Side-chain replacements in a nanobody against an HPt domain-containing protein

The nanobody covers a mostly helical surface of its target, an HPt domain-containing protein, where leucine, phenylalanine and proline side chains lie among serines and charged residues. All structures and outcomes here are computational estimates, and none has been measured.

Target sequence: MSKDPDPTPEATALEPCKLTVLADELGDSTPALRFLSTYLSMLPDRMLRISNALCRHDVDASIDAILSLKVSSAMVGALETEDQCRAIELMIREDHFDSAVEAFPALQNSTDRCFAAGPQLLGKARESLCQSRIPRTT

Starting nanobody: EVQLQASGGGLVQAGGSLRLSCAASRSISSLDHMGWYRQAPGKQRELVASIFSGGGTYYPDSVKGRFAISRDNAENTVYLQMNSLKPEDTAVYYCNTIDDDFEEFWGQGTQVTVSS

Co-folded model of the target and the binder:
Amino acid sequence: MSKDPDPTPEATALEPCKLTVLADELGDSTPALRFLSTYLSMLPDRMLRISNALCRHDVDASIDAILSLKVSSAMVGALETEDQCRAIELMIREDHFDSAVEAFPALQNSTDRCFAAGPQLLGKARESLCQSRIPRTT
Amino acid sequence: EVQLQASGGGLVQAGGSLRLSCAASRSISSLDHMGWYRQAPGKQRELVASIFSGGGTYYPDSVKGRFAISRDNAENTVYLQMNSLKPEDTAVYYCNTIDDDFEEFWGQGTQVTVSS
């Protein structure tokens, strides 16, 4: 039963079950949704940090930036983004910066899909995670 | 609760521009997400632009480069600038928000008609 029209985003961009696990660990769904919201808000700055560090061939800055995105992506269920961060991390550690720069557009596309999926998941995840909180009588 | 009021639709020739406005009943700086959706006759509603509280924006490929979402916190208004309009852009356009308690609210639609 749909509450409003329900656009269909990419199914694997944000895995809802990871948010459920996060909500269980935090003891409340609202902080989990806040974490996802913050993740989406910070994506542009995080992507800029990665791009700049890769362009400078700065190993330490690149690792710091890519790990920040990798870990947060895993927590919110952005599994494709996490996998691509892992691949770029390996390229940086092997001093293969040309390969890492070449892989960056695919990472950008993956984060774009997170933006596309995010708004609906925030609403749908709230319904899945805490349906008793907001009764609906339509 | 957030009330949204969309305006700015109308009839325009292909290649033309329109600017849609979505006024919110409370401060938009406290809203997690504001978005524009459209629904053409016989089709499902689709997202065409998003802006998040941190300033991040998203556009699907069908409108990327032609549409721009922005916000004016002082006026509690989100805008959708639509350039290089095509007949395929003809639809009712709706604004939407997700508030800081993760409740979703919709505005009434505004009709955009692009003639060839």
């Amino acid at each position: 039963m749909s509450k409003d029209p329900d656009p269909t985003p990419e199914a694997t961009a944000l895995e809802p079950c990871k948010l459920t696990v996060l909500a269980d660990e935090l003891g409340d769904s609202t902080p989990a949704l806040r974490f996802l919201s913050t993740y989406l808000s910070m994506l542009p700055d995080r992507m800029l940090r990665i791009s700049n560090a890769l362009c400078r061939h700065d190993v330490d800055a690149s690792i710091d930036a890519i790990l920040s995105l990798k870990v947060s992506s895993a927590m919110v269920g952005a599994l494709e983004t996490e996998d691509q961060c892992r691949a770029i991390e390996l390229m940086i550690r092997e001093d293969h910066f040309d390969s890492a720069v070449e892989a960056f557009p695919a990472l950008q596309n993956s984060t774009d899909r997170c933006f596309a999926a995010g708004p609906q998941l925030l609403g749908k995840a709230r319904e899945s995670l805490c349906q008793s909180r907001i009764p609906r009588t339509t | 609760e957030v009330q949204l009021q969309a305006s700015g639709g109308g009839l325009v020739q292909a290649g033309g521009s329109l600017r849609l406005s979505c006024a919110a009943s409370r401060s938009i700086s406290s809203l997690d997400h504001m978005g524009w959706y459209r629904q053409a006759p016989g089709k499902q509603r689709e997202l065409v632009a998003s802006i998040f509280s941190g300033g991040g924006t998203y556009y699907p490929d069908s409108v990327k480069g032609r549409f721009a979402i922005s916000r004016d916190n002082a006026e509690n208004t989100v805008y959708l600038q639509m350039n290089s309009l095509k007949p395929e852009d003809t639809a009712v356009y709706y604004c939407n928000t997700i508030d800081d308690d993760f409740e979703e609210f919709w505005g009434q639609g505004t009709q955009v008609t692009v003639s060839s």

Numbering runs sequentially along each chain, without an antibody scheme. In the starting model, binder F52 and Y58 in CDR2 meet target F115, while binder I98 and F102 in CDR3 meet target L122. Every replacement is in the binder, and each mutant is compared with the parent sequence, the best design so far.

1. Is the F52→W, G54→N, F102→P mutant worth synthesizing for tighter binding? No, it is predicted to bind worse. In the parent sequence, F52 rests against target L40, F115 and P119, F102 lies against target L33, R34, S37 and L122, and G54 grazes target S41. The mutant has no reliable pose, and the loss cannot be assigned to any one replacement.

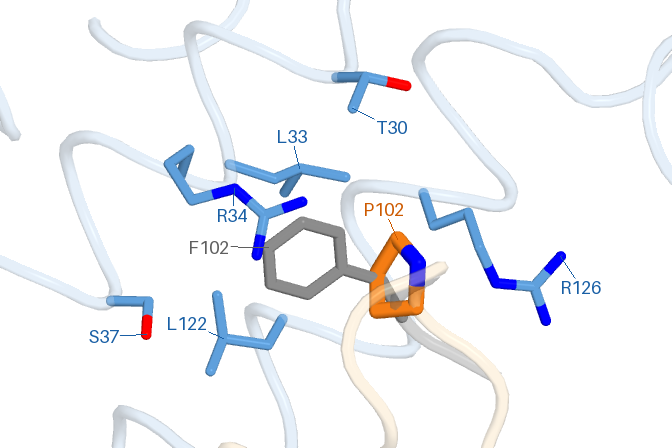
F102→P is laid onto the parent pose near target L33, R34 and L122, with the old side chain gray, the new one orange and target residues blue. Here and below, any dashes link polar atoms that lie close in one sampled model; the text counts only contacts that most of the models share.

2. What happens to binding with D101→E, F102→E and E103→V? It is predicted to go down. Binder D101 and E103 only brush target R126, whereas F102 covers a partly hydrophobic patch. A charge may be costly beside the leucines there, but the mutant's placement is uncertain and that replacement is not tested alone.

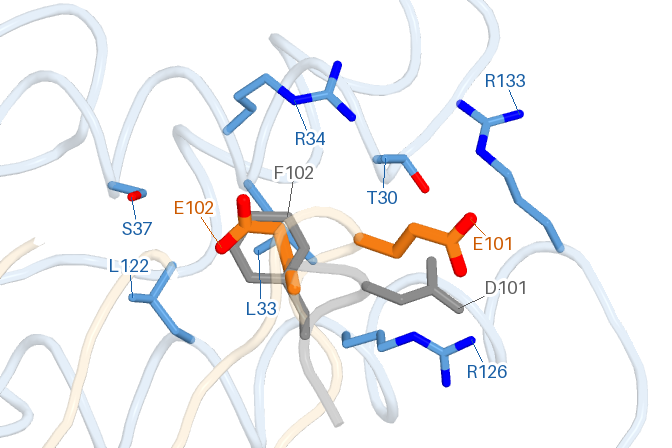
F102→E and D101→E are shown with target L33, R34, L122 and R126.

3. Suppose D100→S were present: would the nanobody become a poorer binder? No, it is predicted to be about as good as before. Both residues make a backbone hydrogen bond with target R34, which suggests that the acidic side chain adds little in this setting. The parent sequence keeps D100.

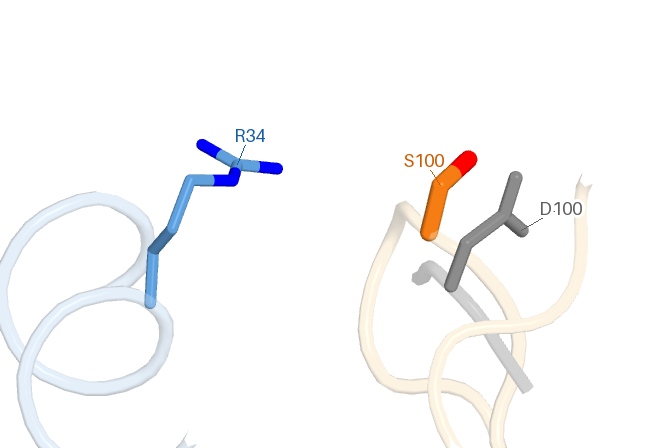
D100→S is shown beside target R34.

4. True or false: F52→L, G56→A and Y58→L together would favor binding? False; they are predicted to disfavor it. Binder F52 and Y58 both press on target F115, which G56 hardly reaches. Leucines may cover this surface less well than flat aromatic rings, although there is no dependable pose to confirm it.

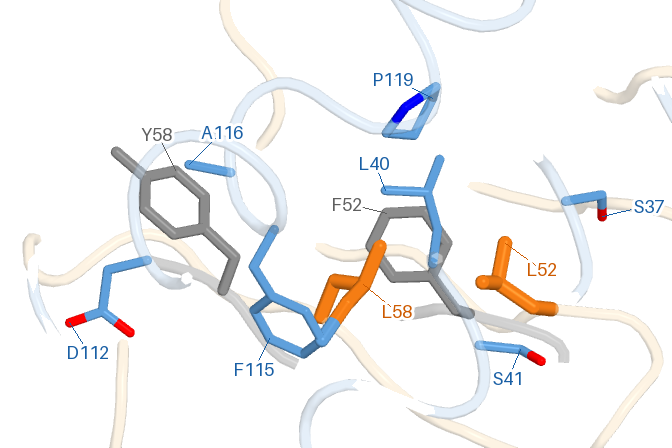
F52→L and Y58→L appear with target L40, F115, A116 and P119.

5. Does binding survive Y58→I, D101→Y and E103→Q intact? No, it weakens in the prediction. The mutant gives up a ring lying along target D112, F115 and A116, as well as negative charges near target R126. Either loss could matter, and the new contacts are unresolved.

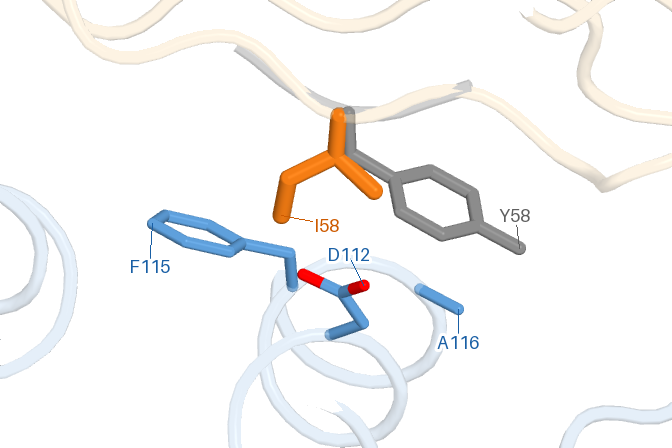
Y58→I is laid onto the parent pose beside target D112, F115 and A116.

6. Is F102→P alone worth making for tighter binding? No, it is expected to bind worse. Besides its packing, F102 makes a backbone hydrogen bond with target R126. Proline offers less surface and restricts the backbone, which may not suit the loop in this parent sequence, but the model cannot place the mutant reliably.

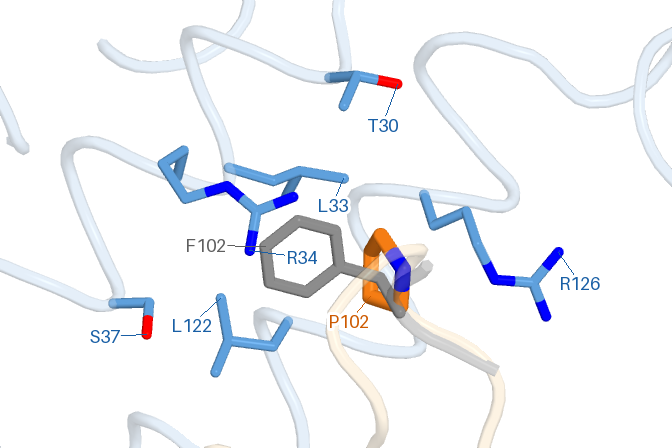
F102→P is overlaid on the parent pose near target L33, L122 and R126.

7. What happens to binding with F52→L alone? Predicted binding goes down. Leucine is still hydrophobic, so the likely shortfall is in size or shape: it may not span target L40, F115 and P119 as the ring does. Its own contacts remain uncertain.

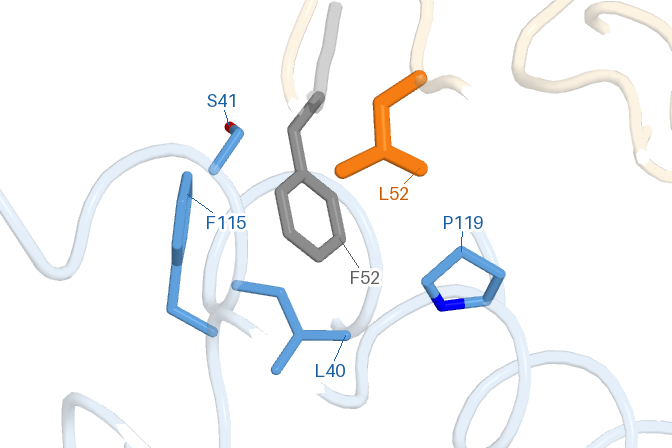
F52→L is shown among target L40, S41, F115 and P119.

8. Suppose D32→S, G54→S and E103→Q were present: would binding be poorer? No, it is computed to be about as good, though without a trustworthy pose. Binder D32 hydrogen-bonds to target S37, while G54 and E103 make only marginal contact. Aspartate therefore seems dispensable at position 32, but these replacements are not kept.

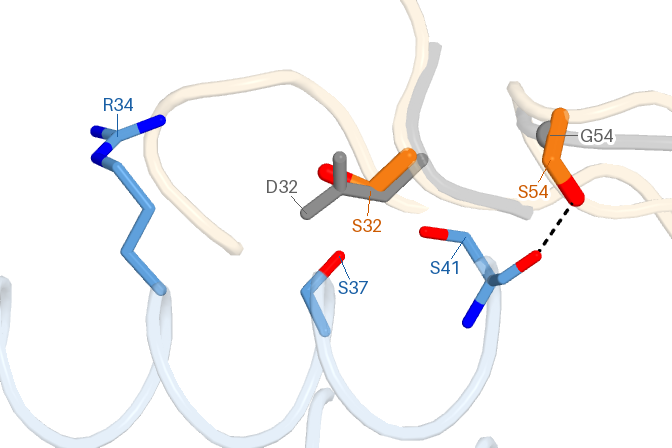
G54→S and D32→S appear with target R34, S37 and S41.

9. True or false: F52→Y, S53→D and D101→Y would favor binding? False; the prediction is for weaker binding. Tyrosine adds a hydroxyl to a ring with hydrophobic neighbors, and aspartate adds charge where S53 skims target S41. Burying either group could be costly, but no firm pose tests that idea or excludes a role for Y101.

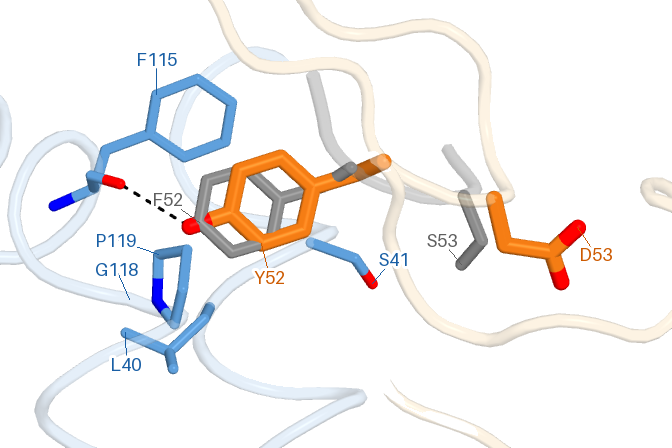
F52→Y and S53→D are shown with target L40, S41, F115 and P119.

10. Does binding survive G54→Q, G56→H and F102→W intact? No, it is predicted to weaken. All three add bulk: the glycines sit close to target S41 and F115, respectively, and F102 already lies against target L33 and L122. Crowding or lost loop flexibility is plausible, although the new arrangement is unclear.

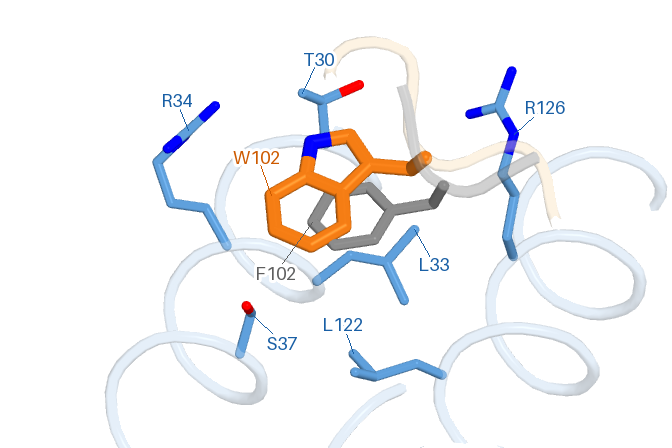
F102→W appears with target L33, R34, S37 and L122.

11. Is the Y58→N, I98→Y, F102→Y mutant worth synthesizing? No, its modelled binding is worse. It removes a ring from target F115, enlarges the side chain resting on target P119 and L122, and adds a hydroxyl near target L33. With no settled pose, these effects cannot be separated.

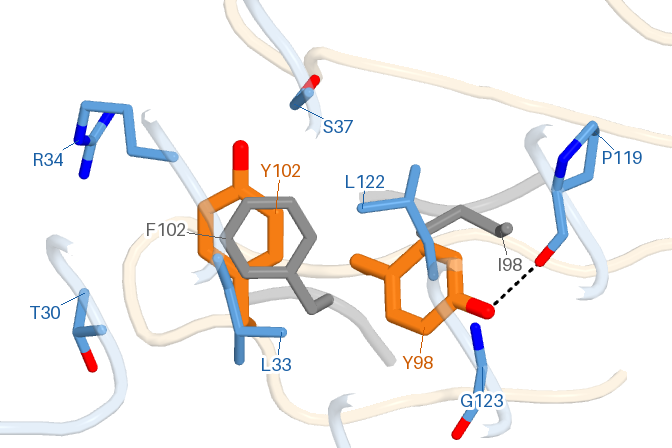
F102→Y and I98→Y are shown with target L33, P119 and L122.

12. What happens to binding with F52→L, D101→E and E103→Q? It is expected to go down, and the pose is uncertain. Losing the ring against target L40, F115 and P119 may be explanation enough, as in mutant 7. The replacements near target R126 do not make up for it.

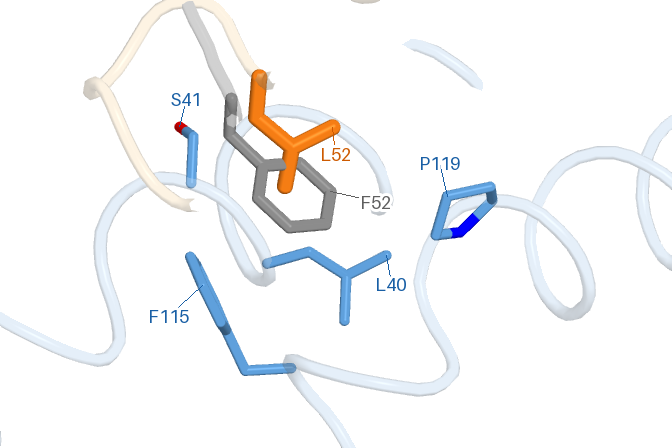
F52→L appears beside target L40, F115 and P119.

13. Suppose S50→E, Y58→F and E103→R were present: would this be a poorer binder? Yes, it is predicted to be poorer. Position 58 keeps its ring, but a negative charge arrives near nonpolar target P119 and a positive one near target R126. Either may be unfavorable, though the mutant's contacts cannot be established.

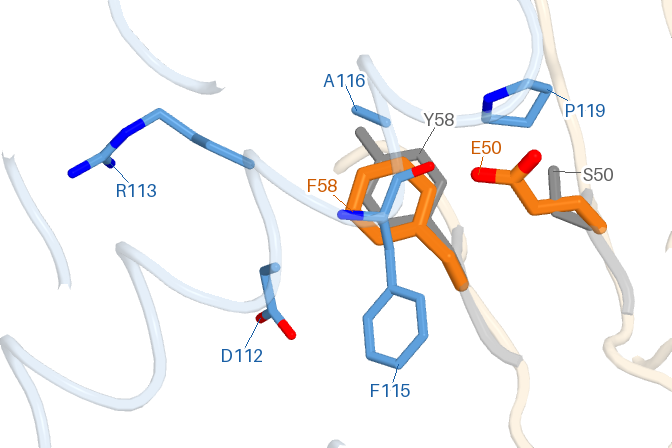
Y58→F and S50→E are laid onto the parent pose near target D112, F115 and P119.

14. True or false: I98→G would favor binding? False; it disfavors binding in the model. Glycine removes the branched side chain that sits against target P119 and L122, and no reliable pose emerges. Lost hydrophobic contact and a looser CDR3 are both reasonable explanations. The starting design is still the parent sequence.

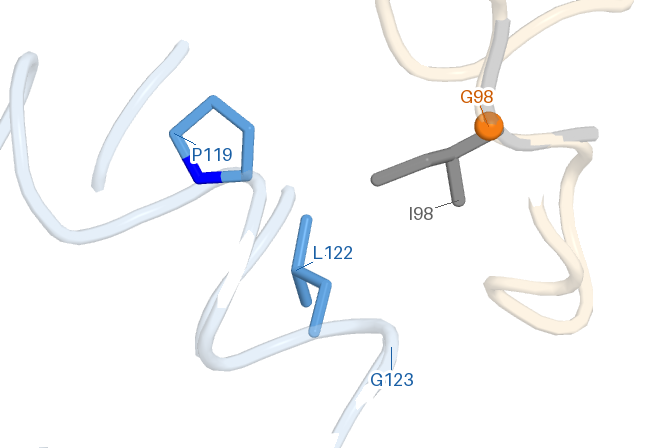
I98→G is overlaid on the parent pose beside target P119, L122 and G123.

15. Does binding survive T57→L intact? Yes, and predicted binding improves greatly. Threonine and leucine both only graze target F115, so direct contacts do not explain the gain. The pose shifts, suggesting an indirect effect on how the nanobody sits. L57 joins the parent sequence.

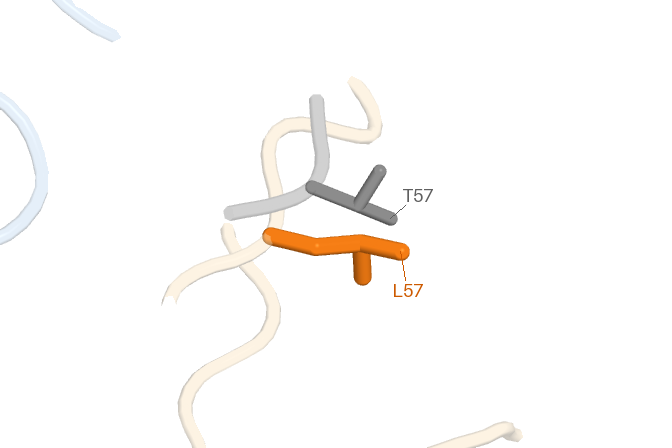
T57→L is shown with no target residue close enough to draw.

16. Is the D32→I mutant worth synthesizing for tighter binding? Yes, it is predicted to bind better. A hydrogen bond to target S37 gives way to packing against target L122. Isoleucine suits a leucine neighbor and is easier to remove from water than aspartate, which may explain the gain. I32 is carried forward.

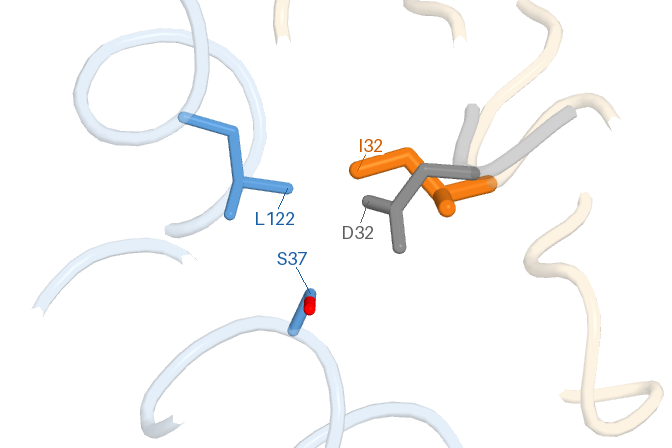
D32→I appears with target S37 and L122.

17. What happens to binding with F52→W, G54→N and D101→N? It is predicted to go up, and all three are kept. The larger ring of W52 retains target L40, F115 and P119 and adds S41, G118 and L122. Where glycine made only glancing contact, N54 hydrogen-bonds to the side chain and backbone of target S41. N101 just reaches target R126, whereas D101 had no steady partner. As the pose shifts, binder F102 regains its backbone hydrogen bond with target R126, and binder I32 leaves target L122. W52 and N54 also occur in mutant 1, so their value probably depends on the surrounding sequence.

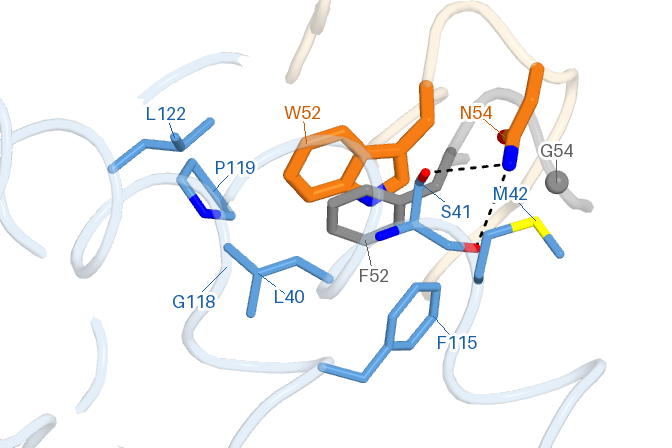
F52→W and G54→N are shown with target L40, S41, F115, P119 and L122.

18. Suppose H33→N, G56→A and F102→P were present: would this be a poorer binder? No, it is predicted to be a better one, and all three are kept. N33 touches target P119 less than histidine did, while the methyl of A56 finds target F115, where glycine had no steady contact. P102 gives up target T30 and R34 but keeps L33, L122 and the backbone hydrogen bond with R126. Binder D100 gains a salt bridge to target R34 and binder N101 a backbone hydrogen bond with target T30, while binder W52 leaves target L122. Proline, harmful in mutant 6, may now hold CDR3 in a useful shape, but its contribution is not isolated.

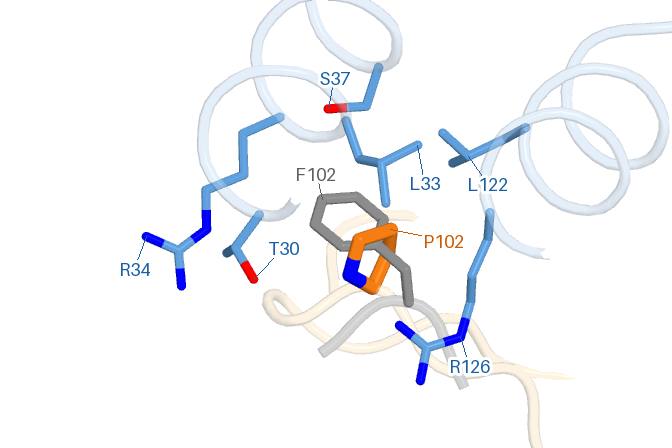
F102→P appears with target T30, L33, R34, L122 and R126.

The best design overall is mutant 18, which carries D32→I, H33→N, F52→W, G54→N, G56→A, T57→L, D101→N and F102→P. Its interface is modelled with confidence, and its predicted binding is far better than at the start.

Final nanobody: EVQLQASGGGLVQAGGSLRLSCAASRSISSLINMGWYRQAPGKQRELVASIWSNGALYYPDSVKGRFAISRDNAENTVYLQMNSLKPEDTAVYYCNTIDDNPEEFWGQGTQVTVSS

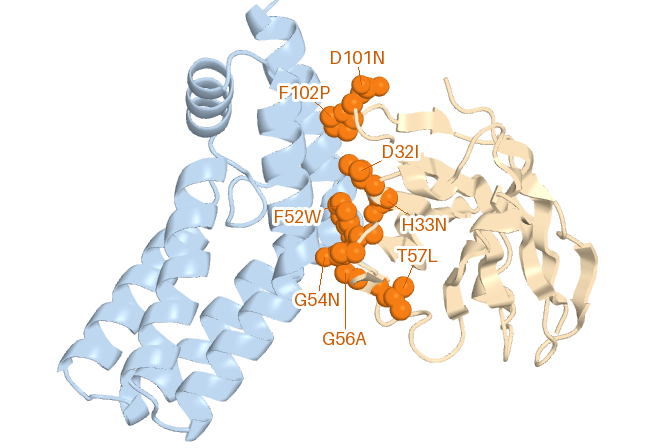
The final complex shows the target in pale blue and the binder in pale orange, with side chains that differ from the start as orange spheres.

Against this target, the predictions favor a hydrophobic center. A large aromatic residue at binder position 52 spans target L40, F115 and P119, binder A56 and Y58 add cover on target F115, and binder I98 meets target P119 and L122. Leucine at 57 and isoleucine at 32 are the only replacements shown to help on their own, although L57 hardly contacts the target and I32 ends up against target S37.

Around that center, the favored design supplies matched polar partners: binder N54 for target S41, binder D100 and E103 for salt bridges to target R34 and R126, and CDR3 backbone hydrogen bonds with target T30, R34 and R126.

The predictions argue against shrinking binder positions 52 or 98 and, less certainly, against losing the ring at 58 or placing charge beside the hydrophobic patch. Proline at 102 fares well only alongside the other final replacements, so it is best judged within the sequence that will carry it.